# A nanobody against molybdopterin converting factor subunit 1

The nanobody covers a patch of helices, loops and a strand on archaeal molybdopterin converting factor subunit 1, where acidic side chains border hydrophobic ones. All structures and outcomes here are computed, and no affinity is measured.

Target: MVTVKFFASFREKIGKSEIKLSTGGETTVENVIEALEKKIPGLKKLIAEGNAVVALNEEVAAEDAVVKEGDEIAIFPPVSGGCRHD

Starting nanobody: QVQLVESGGGSVQAGGSLRLSCAASGNTSSIRAIGWFRQAPGKEREGVAALRLLLRTKYYADSVKGRFTVSLDNAKNTVYLQMNSLKPEDTALYYCAALSSPPIPGRPVFGGYDYWGQGTQVTVSA

Here is the predicted structure of the unmutated complex.
């Protein structure tokens, strides 16, 4: 199982603080979000419009980061102070 | 299924700027990334810049970092490559490409692109 947690405005708009998925092996952050879209229609749009930051096991991750069983993904809005994203 | 049309190529003197456009049509909802590639005569095609669409992550080849910028106009389904401080070694046929296949772990940044434009020529004279 992979645990996906939603924070701040994402938690509020989605109405859940977390959801668990079975991945059937190694996958990517993008594939997990694709699978979540089926359970939460409009999630990809919220991510794009909210400039979401995704962390994998507490480290910021890109779309192609490798996700394994037991991993934890966090989705949250950008934080101010110290990081710029293009 | 996905069609890509480049524009904005041309001739410019060293130090100049050009902006390339990549207009996507067809099944654009399936596109996961847009990449810019180039091929100079006698050389292999190389990746230049890429934009992953979900989290808007941008990648650049070391040779262009700081000079080239990739960006997206979502309303027009168009990705741009702004090329500043052009050098003669930037002379090449420039392609845009789309990645629509499912991602796999370990795929190189510029690997797996499955739709390609016809290319637009960029010529930088000394």
């Amino acid at each position: 199982m992979v645990t996906v947690k939603f924070f701040a405005s994402f938690r509020e708009k989605i109405g859940k603080s977390e959801i668990k998925l079975s991945t059937g092996g190694e996958t990517t952050v993008e594939n997990v979000i694709e699978a979540l879209e089926k359970k939460i229609p409009g999630l990809k749009k919220l991510i794009a419009e909210g400039n979401a930051v995704v962390a994998l096991n507490e480290e910021v991750a890109a779309e192609d980061a490798v996700v394994k069983e037991g991993d934890e993904i966090a989705i949250f809005p950008p934080v101010s102070g110290g990081c710029r994203h293009d | 299924q996905v069609q890509l049309v480049e524009s904005g190529g041309g001739s410019v003197q060293a130090g100049g700027s050009l902006r390339l456009s990549c207009a996507a049509s067809g099944n654009t909802s399936s596109i996961r990334a847009i990449g810019w590639f180039r091929q100079a005569p006698g050389k292999e095609r190389e990746g230049v810049a890429a934009l992953r669409l979900l989290l808007r992550t941008k990648y650049y080849a070391d040779s262009v970092k700081g000079r080239f910028t990739v960006s997206l106009d979502n309303a027009k389904n168009t990705v741009y490559l702004q090329m500043n401080s052009l050098k003669p070694e930037d002379t090449a046929l420039y392609y845009c490409a789309a990645l629509s296949s499912p991602p796999i772990p370990g795929r190189p940044v510029f690997g797996g692109y499955d739709y390609w434009g016809q290319g637009t020529q960029v010529t930088v004279s000394a």

Numbering runs sequentially along each chain, without an antibody scheme. Every substitution is in the nanobody, and each mutant is made from and compared with the baseline, the best design so far.

## CDR2 and its neighboring loops

How does the mutant with Arg32 to Glu and Leu54 to Trp stack up against the baseline? Far behind in predicted binding, with no reliable pose. Arg32 forms salt bridges with target Glu30 and Glu34, which glutamate would probably repel. Tryptophan may also crowd Leu54's seat among target Glu30, Ile33, Lys44 and Glu63.

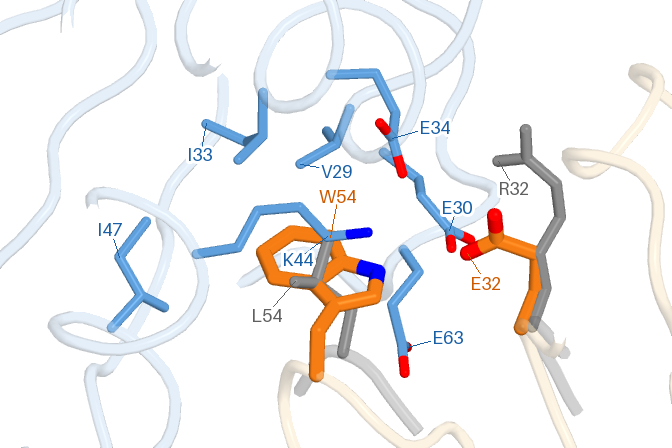
Leu54 to Trp and Arg32 to Glu near target Glu30, Ile33 and Glu34, with old side chains gray, new ones orange and target residues blue. Throughout, dashed lines are the polar contacts of just the one model drawn; the discussion ignores those that don't recur across predictions.

Do Leu55 to Tyr and Pro105 to Asn make a weaker or stronger partner? Much weaker, the model suggests, and it cannot place the mutant with confidence. Leu55 rests against target Val54 and Glu63, and Pro105 against target Glu26, Thr27, Thr28 and Val66. Either snug fit might suffer from a more polar replacement.

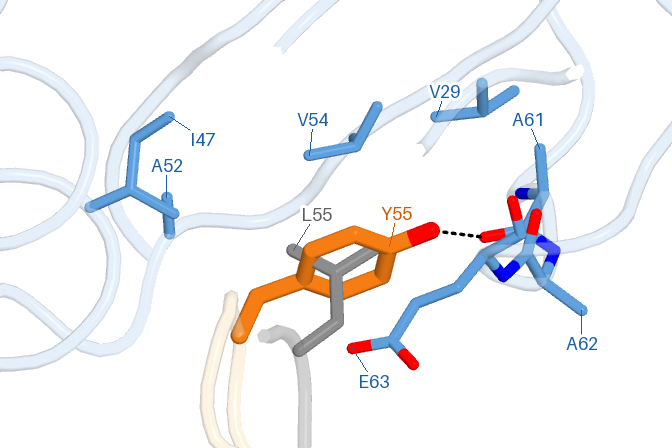
Leu55 to Tyr near target Val54, Ala62 and Glu63.

Would Arg32 to Lys, Arg56 to Ser and Pro103 to Ile be expected to raise or lower binding? Lower it, most likely. Lys32 still touches target Glu30 but loses both salt bridges, a plausible cause. Ser56 and Ile103 keep the backbone hydrogen bonds to target Glu63 and Asn31, respectively, and Ile103 adds contact with target Thr28 and Asp64.

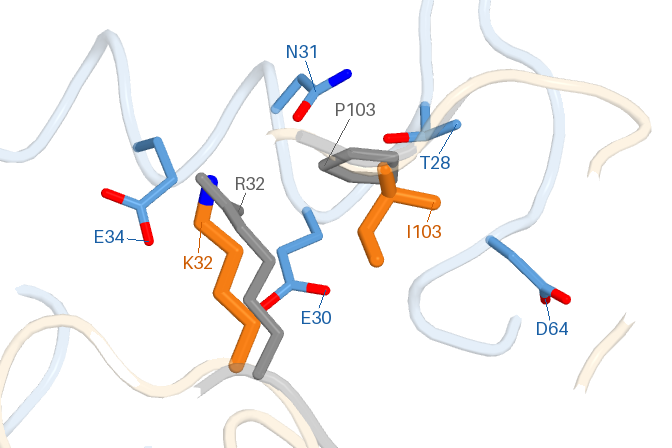
Pro103 to Ile and Arg32 to Lys near target Thr28, Glu30 and Glu34.

With Leu54 to Tyr and Lys58 to Asn, is the nanobody predicted to bind more tightly? No, far less tightly, and its position becomes uncertain. Lys58 only grazes target Asp86, so suspicion falls mainly on the bulky ring replacing Leu54 beside target Ile33.

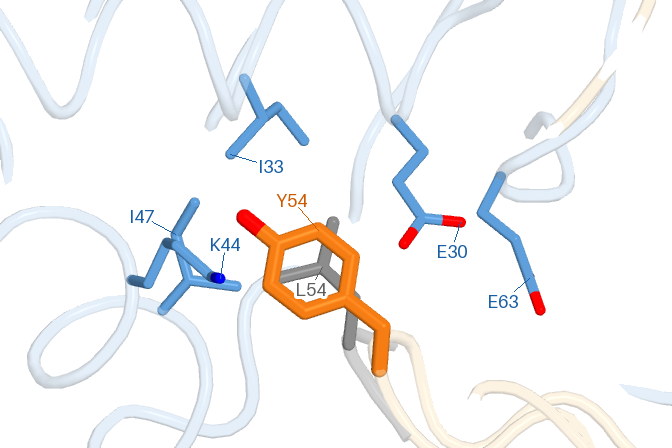
Leu54 to Tyr near target Ile33, Lys44 and Ile47.

Where do Leu54 to Tyr, Leu55 to Lys and Thr57 to Asn leave predicted binding? Far below the baseline, without a dependable pose. Besides changing Leu54, this mutant puts a charge where Leu55 meets target Val54. It also replaces Thr57, which touches target Ala62 and hydrogen-bonds to Glu63. Any of these could be responsible.

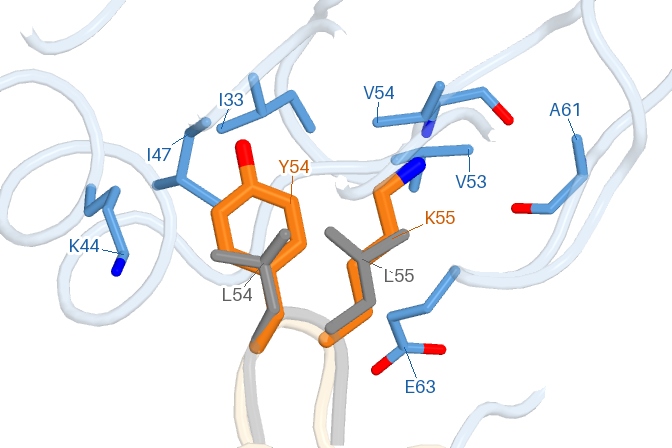
Leu54 to Tyr and Leu55 to Lys, overlaid on the baseline pose near target Ile33, Val54 and Glu63.

Is the mutant with Thr57 to Asn, Lys58 to Glu and Tyr59 to His a weaker or stronger partner? Much weaker in the model, which finds no convincing arrangement. Lys58 and Tyr59 make only glancing contacts. Disturbing Thr57's hydrogen bond may matter, as may adding negative charge near an acidic surface.

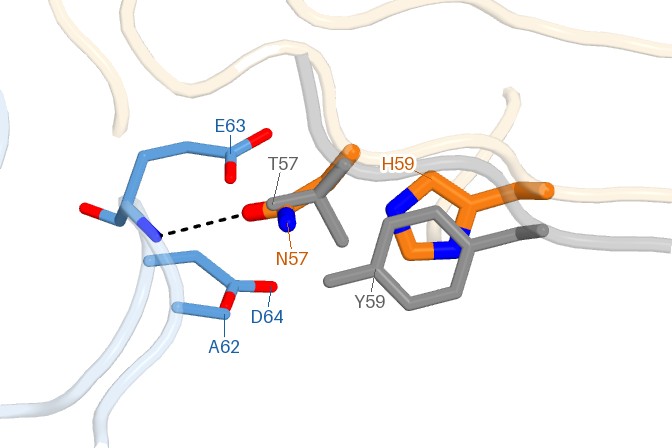
Thr57 to Asn and Tyr59 to His near target Ala62, Glu63 and Asp64.

## Around the target's Glu30, Glu63 and Asp64

Should Arg52 to Tyr and Pro103 to Arg raise or lower predicted binding? Raise it, and this mutant becomes the baseline. Tyr52 trades a salt bridge with target Asp64 for a hydrogen bond and lies against both Glu63 and Asp64. Arg103 keeps the backbone bond to target Asn31, adds one to Thr28 and forms a salt bridge with Glu30. Both substitutions seem suited to this acidic surface, so neither can take sole credit.

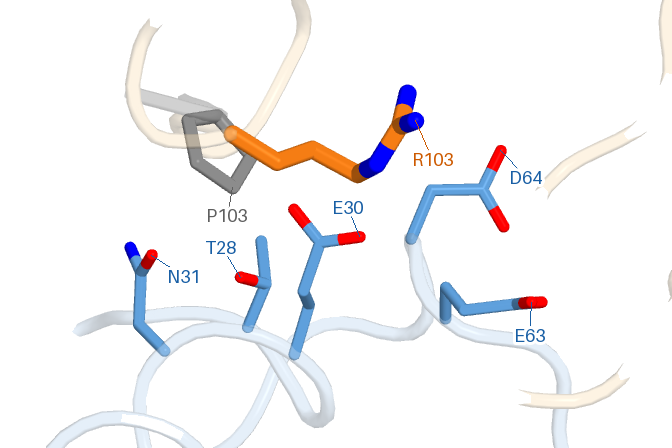
Pro103 to Arg near target Thr28, Glu30, Asn31 and Asp64.

Do Leu54 to Phe and Asp114 to Val give tighter modelled binding? No, much looser, with no trustworthy pose. Asp114 has no lasting target contact, whereas Leu54 now also reaches target Ile47 and makes a backbone bond to Glu63. Phenylalanine is hydrophobic too, so shape may be the difficulty.

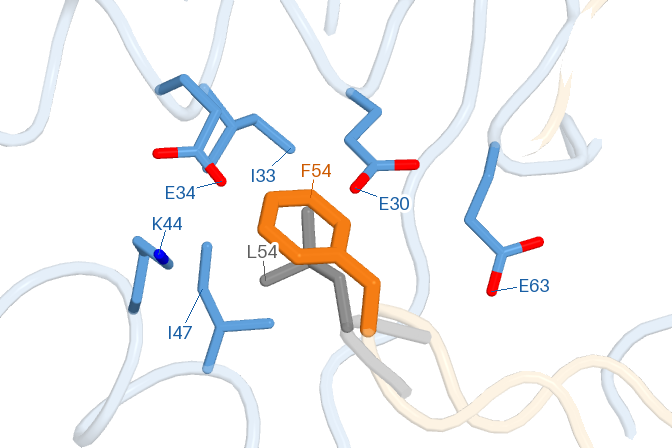
Leu54 to Phe near target Ile33, Lys44 and Ile47.

How does the mutant with Leu55 to Asn and Tyr59 to His compare? It trails the baseline in predicted binding. Asn55 gives up the backbone bond to target Glu63 and hydrogen-bonds to the backbone of target Val54 and Ala61. His59 bonds to target Glu63 in place of Asp64. The pose shifts, moving Leu54 from target Ile33 and Lys44 toward Val29 and Val54, and the new contacts apparently fail to compensate.

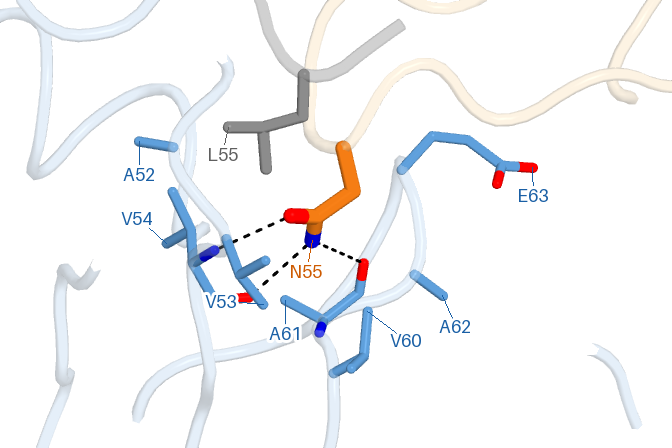
Leu55 to Asn near target Val54, Val60, Ala61 and Glu63.

Do Leu53 to Phe, Leu54 to Val and Thr57 to Val make a weaker or stronger partner? Far weaker, by prediction, and no clear pose emerges. Leu53 merely brushes target Glu63. Valine may be too short to fill Leu54's place, and at position 57 it lacks the hydroxyl for bonding to target Glu63.

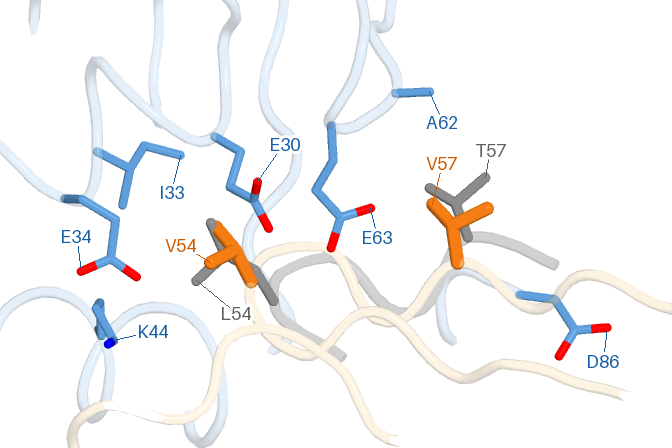
Leu54 to Val and Thr57 to Val near target Ile33, Ala62 and Glu63.

Would Tyr59 to Leu and Arg103 to Asp be expected to raise or lower binding? Lower it sharply. Leu59 loses the hydrogen bond that Tyr59 makes to target Asp64. Asp103 retains the backbone bond to target Asn31 but sits near Glu30, probably turning attraction into repulsion. Leu55 also loses contact with target Ala62.

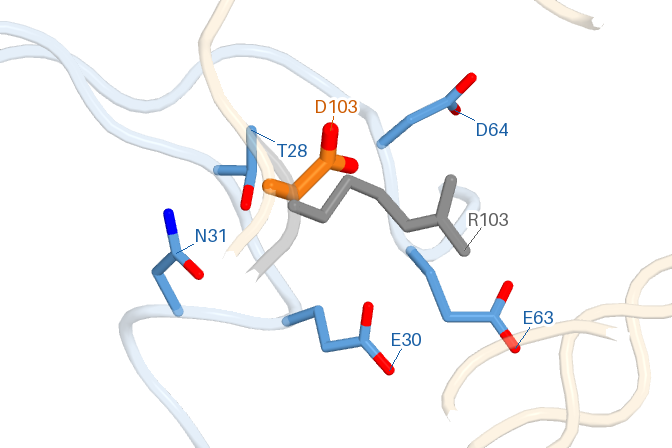
Arg103 to Asp near target Thr28, Glu30 and Asn31.

Is binding predicted to tighten with Tyr52 to Arg, Leu55 to Ile and Tyr59 to Phe? No, it loosens greatly, and the pose is unresolved. Both tyrosines hydrogen-bond to target Asp64, which Phe59 cannot do. Isoleucine branches closer to the backbone than Leu55 and may fit poorly against target Val54.

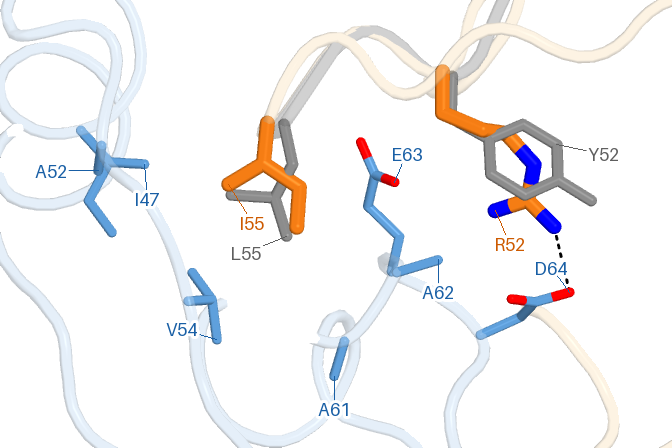
Leu55 to Ile and Tyr52 to Arg near target Val54, Glu63 and Asp64.

How do Arg32 to Lys and Tyr52 to Arg measure up? Behind the baseline in computed binding. Lys32 again lacks the salt bridge to target Glu30. Arg52 forms one there but leaves target Asp64, and Leu54 loses its backbone bond to Glu63. Positive charge alone seems insufficient at position 32.

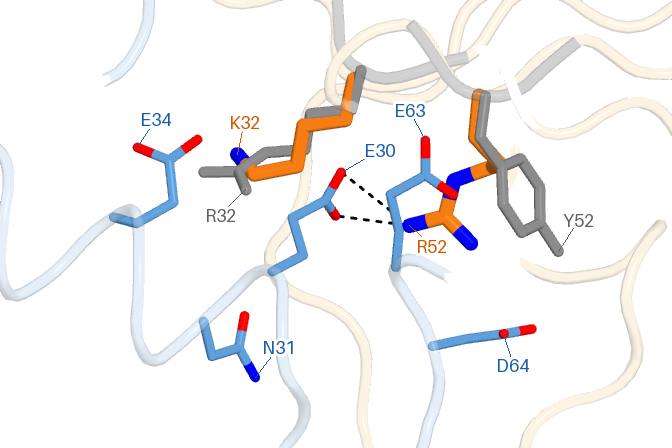
Arg32 to Lys and Tyr52 to Arg near target Glu30, Glu34 and Asp64.

## The CDR3 and CDR2 loops

Is the mutant with Pro102 to Leu and Pro105 to Leu a weaker or stronger partner? Much weaker, the prediction says. Position 102 skims target Asn31 either way, but Leu105 keeps only target Glu26 and Thr27, losing Thr28 and Val66. Tyr52 and Leu54 lose contacts too, so the rigid prolines may help seat the whole nanobody.

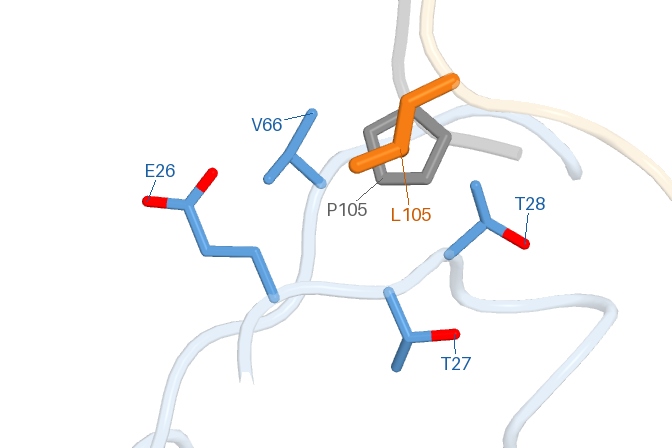
Pro105 to Leu near target Glu26, Thr27, Thr28 and Val66.

Should Tyr52 to Ile, Leu54 to Gly and Leu55 to Phe raise or lower modelled binding? Lower it steeply, leaving no credible pose. Ile52 cannot offer tyrosine's hydrogen bond to target Asp64, glycine removes the side chain that meets target Ile33 and Ile47, and Phe55 may crowd target Val54.

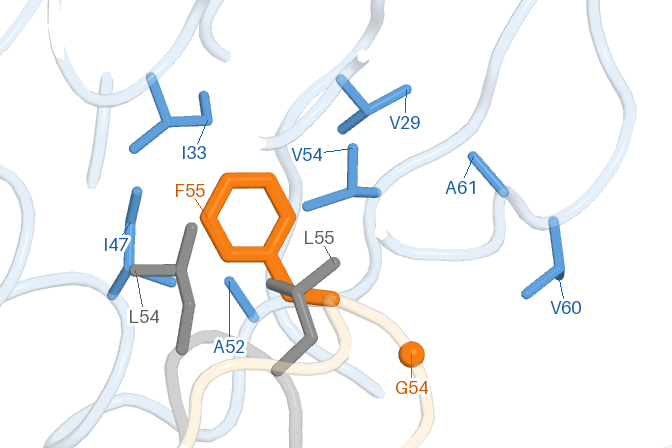
Leu55 to Phe and Leu54 to Gly near target Ile33, Ile47 and Val54.

Are Leu54 to Gly, Arg56 to Met and Ile104 to Pro predicted to give a tighter grip? No, a far looser one, with the placement in doubt. Arg56 binds target Glu63 through its backbone, and Ile104 hardly reaches target Thr28. Losing Leu54's hydrophobic contacts is a likely cause, though proline could also distort CDR3.

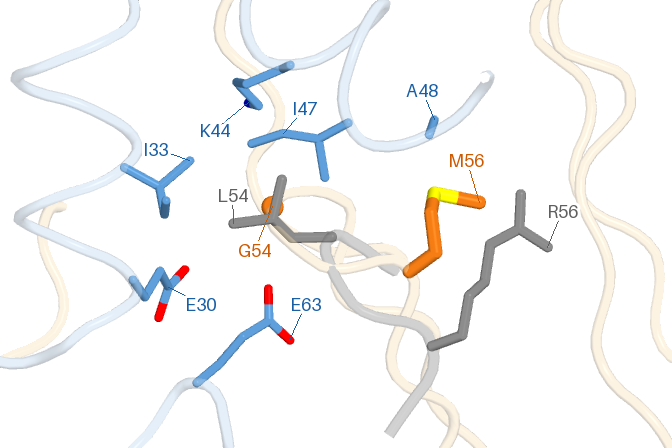
Leu54 to Gly and Arg56 to Met near target Ile33, Ile47 and Glu63.

## In and around the binding loops

How does the mutant with Ala33 to Leu and Gly111 to Asp stack up? Ahead in predicted binding, so both substitutions join the baseline. Neither position holds a target contact before or after. Leu54's backbone bond to target Glu63 disappears, as do the contacts of Leu55 with target Ala62 and Arg103 with target Asp64. The contacts do not explain the gain.

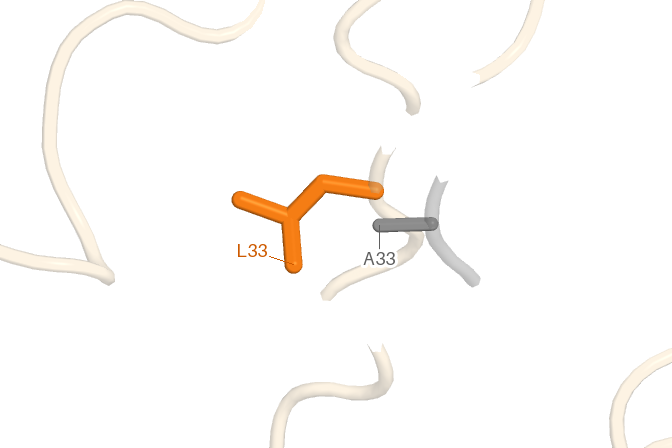
Ala33 to Leu, with no target residue close enough to draw.

Do Ser29 to Asp, Ile104 to Arg and Tyr113 to Met make a weaker or stronger partner? Stronger, the model indicates, and all three are carried forward. None of the old or new residues touches the target consistently. Tyr52 loses its hydrogen bond to target Asp64 and Pro105 its contact with target Thr28, leaving this gain unexplained too.

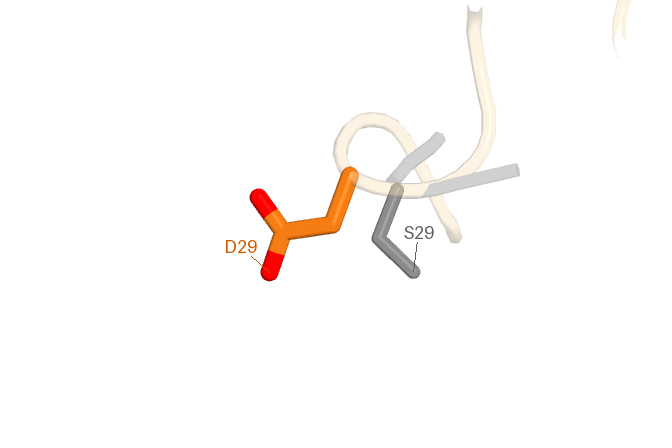
Ser29 to Asp, with no target residue near enough to show.

Would Tyr52 to Ile and Thr57 to Met be expected to raise or lower binding? Lower it greatly, and the model settles on no pose. Isoleucine may not match the flat ring lying against target Glu63 and Asp64, while methionine lacks Thr57's hydroxyl for bonding to Glu63.

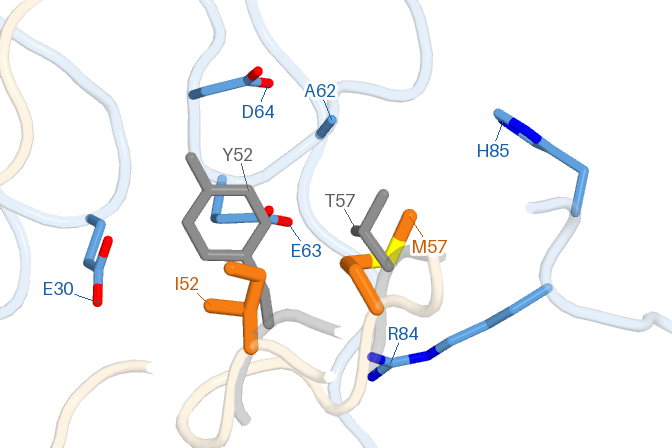
Thr57 to Met and Tyr52 to Ile near target Ala62, Glu63 and Asp64.

## What the target favors

The best design adds Asp29, Leu33, Tyr52, Arg103, Arg104, Asp111 and Met113 to the starting nanobody. Its interface is modelled with confidence, and its predicted binding is far better than the original's.

Final nanobody: QVQLVESGGGSVQAGGSLRLSCAASGNTDSIRLIGWFRQAPGKEREGVAALYLLLRTKYYADSVKGRFTVSLDNAKNTVYLQMNSLKPEDTALYYCAALSSPRRPGRPVFDGMDYWGQGTQVTVSA

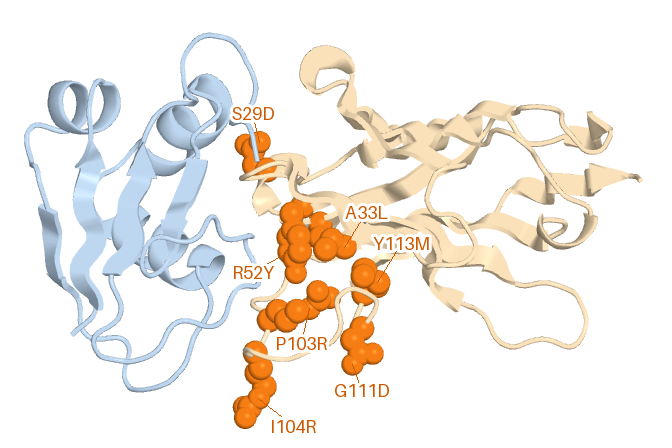
The final complex, with the target pale blue, the nanobody pale orange and substituted side chains as orange spheres.

No substitution is tested alone, so each preference is an inference. In CDR2, the predictions favor Leu54 against target Ile33, Lys44 and Ile47, and Leu55 against target Val54. Target Glu63 takes hydrogen bonds from Thr57 and the backbone at positions 55 and 56, while Tyr52 and Tyr59 cover target Asp64.

Elsewhere they favor Arg32 beside target Glu30 and Glu34, and Pro105 against target Glu26, Thr27 and Val66. Arg103 is also favored, although the final model retains only its backbone bond to target Asn31.

The predictions argue against acidic residues at nanobody positions 32 and 103, lysine at 32, and replacing Leu54, Leu55, Thr57 or Pro105. Every mutant that changes Leu54, whether to something larger or smaller, loses a well-defined pose.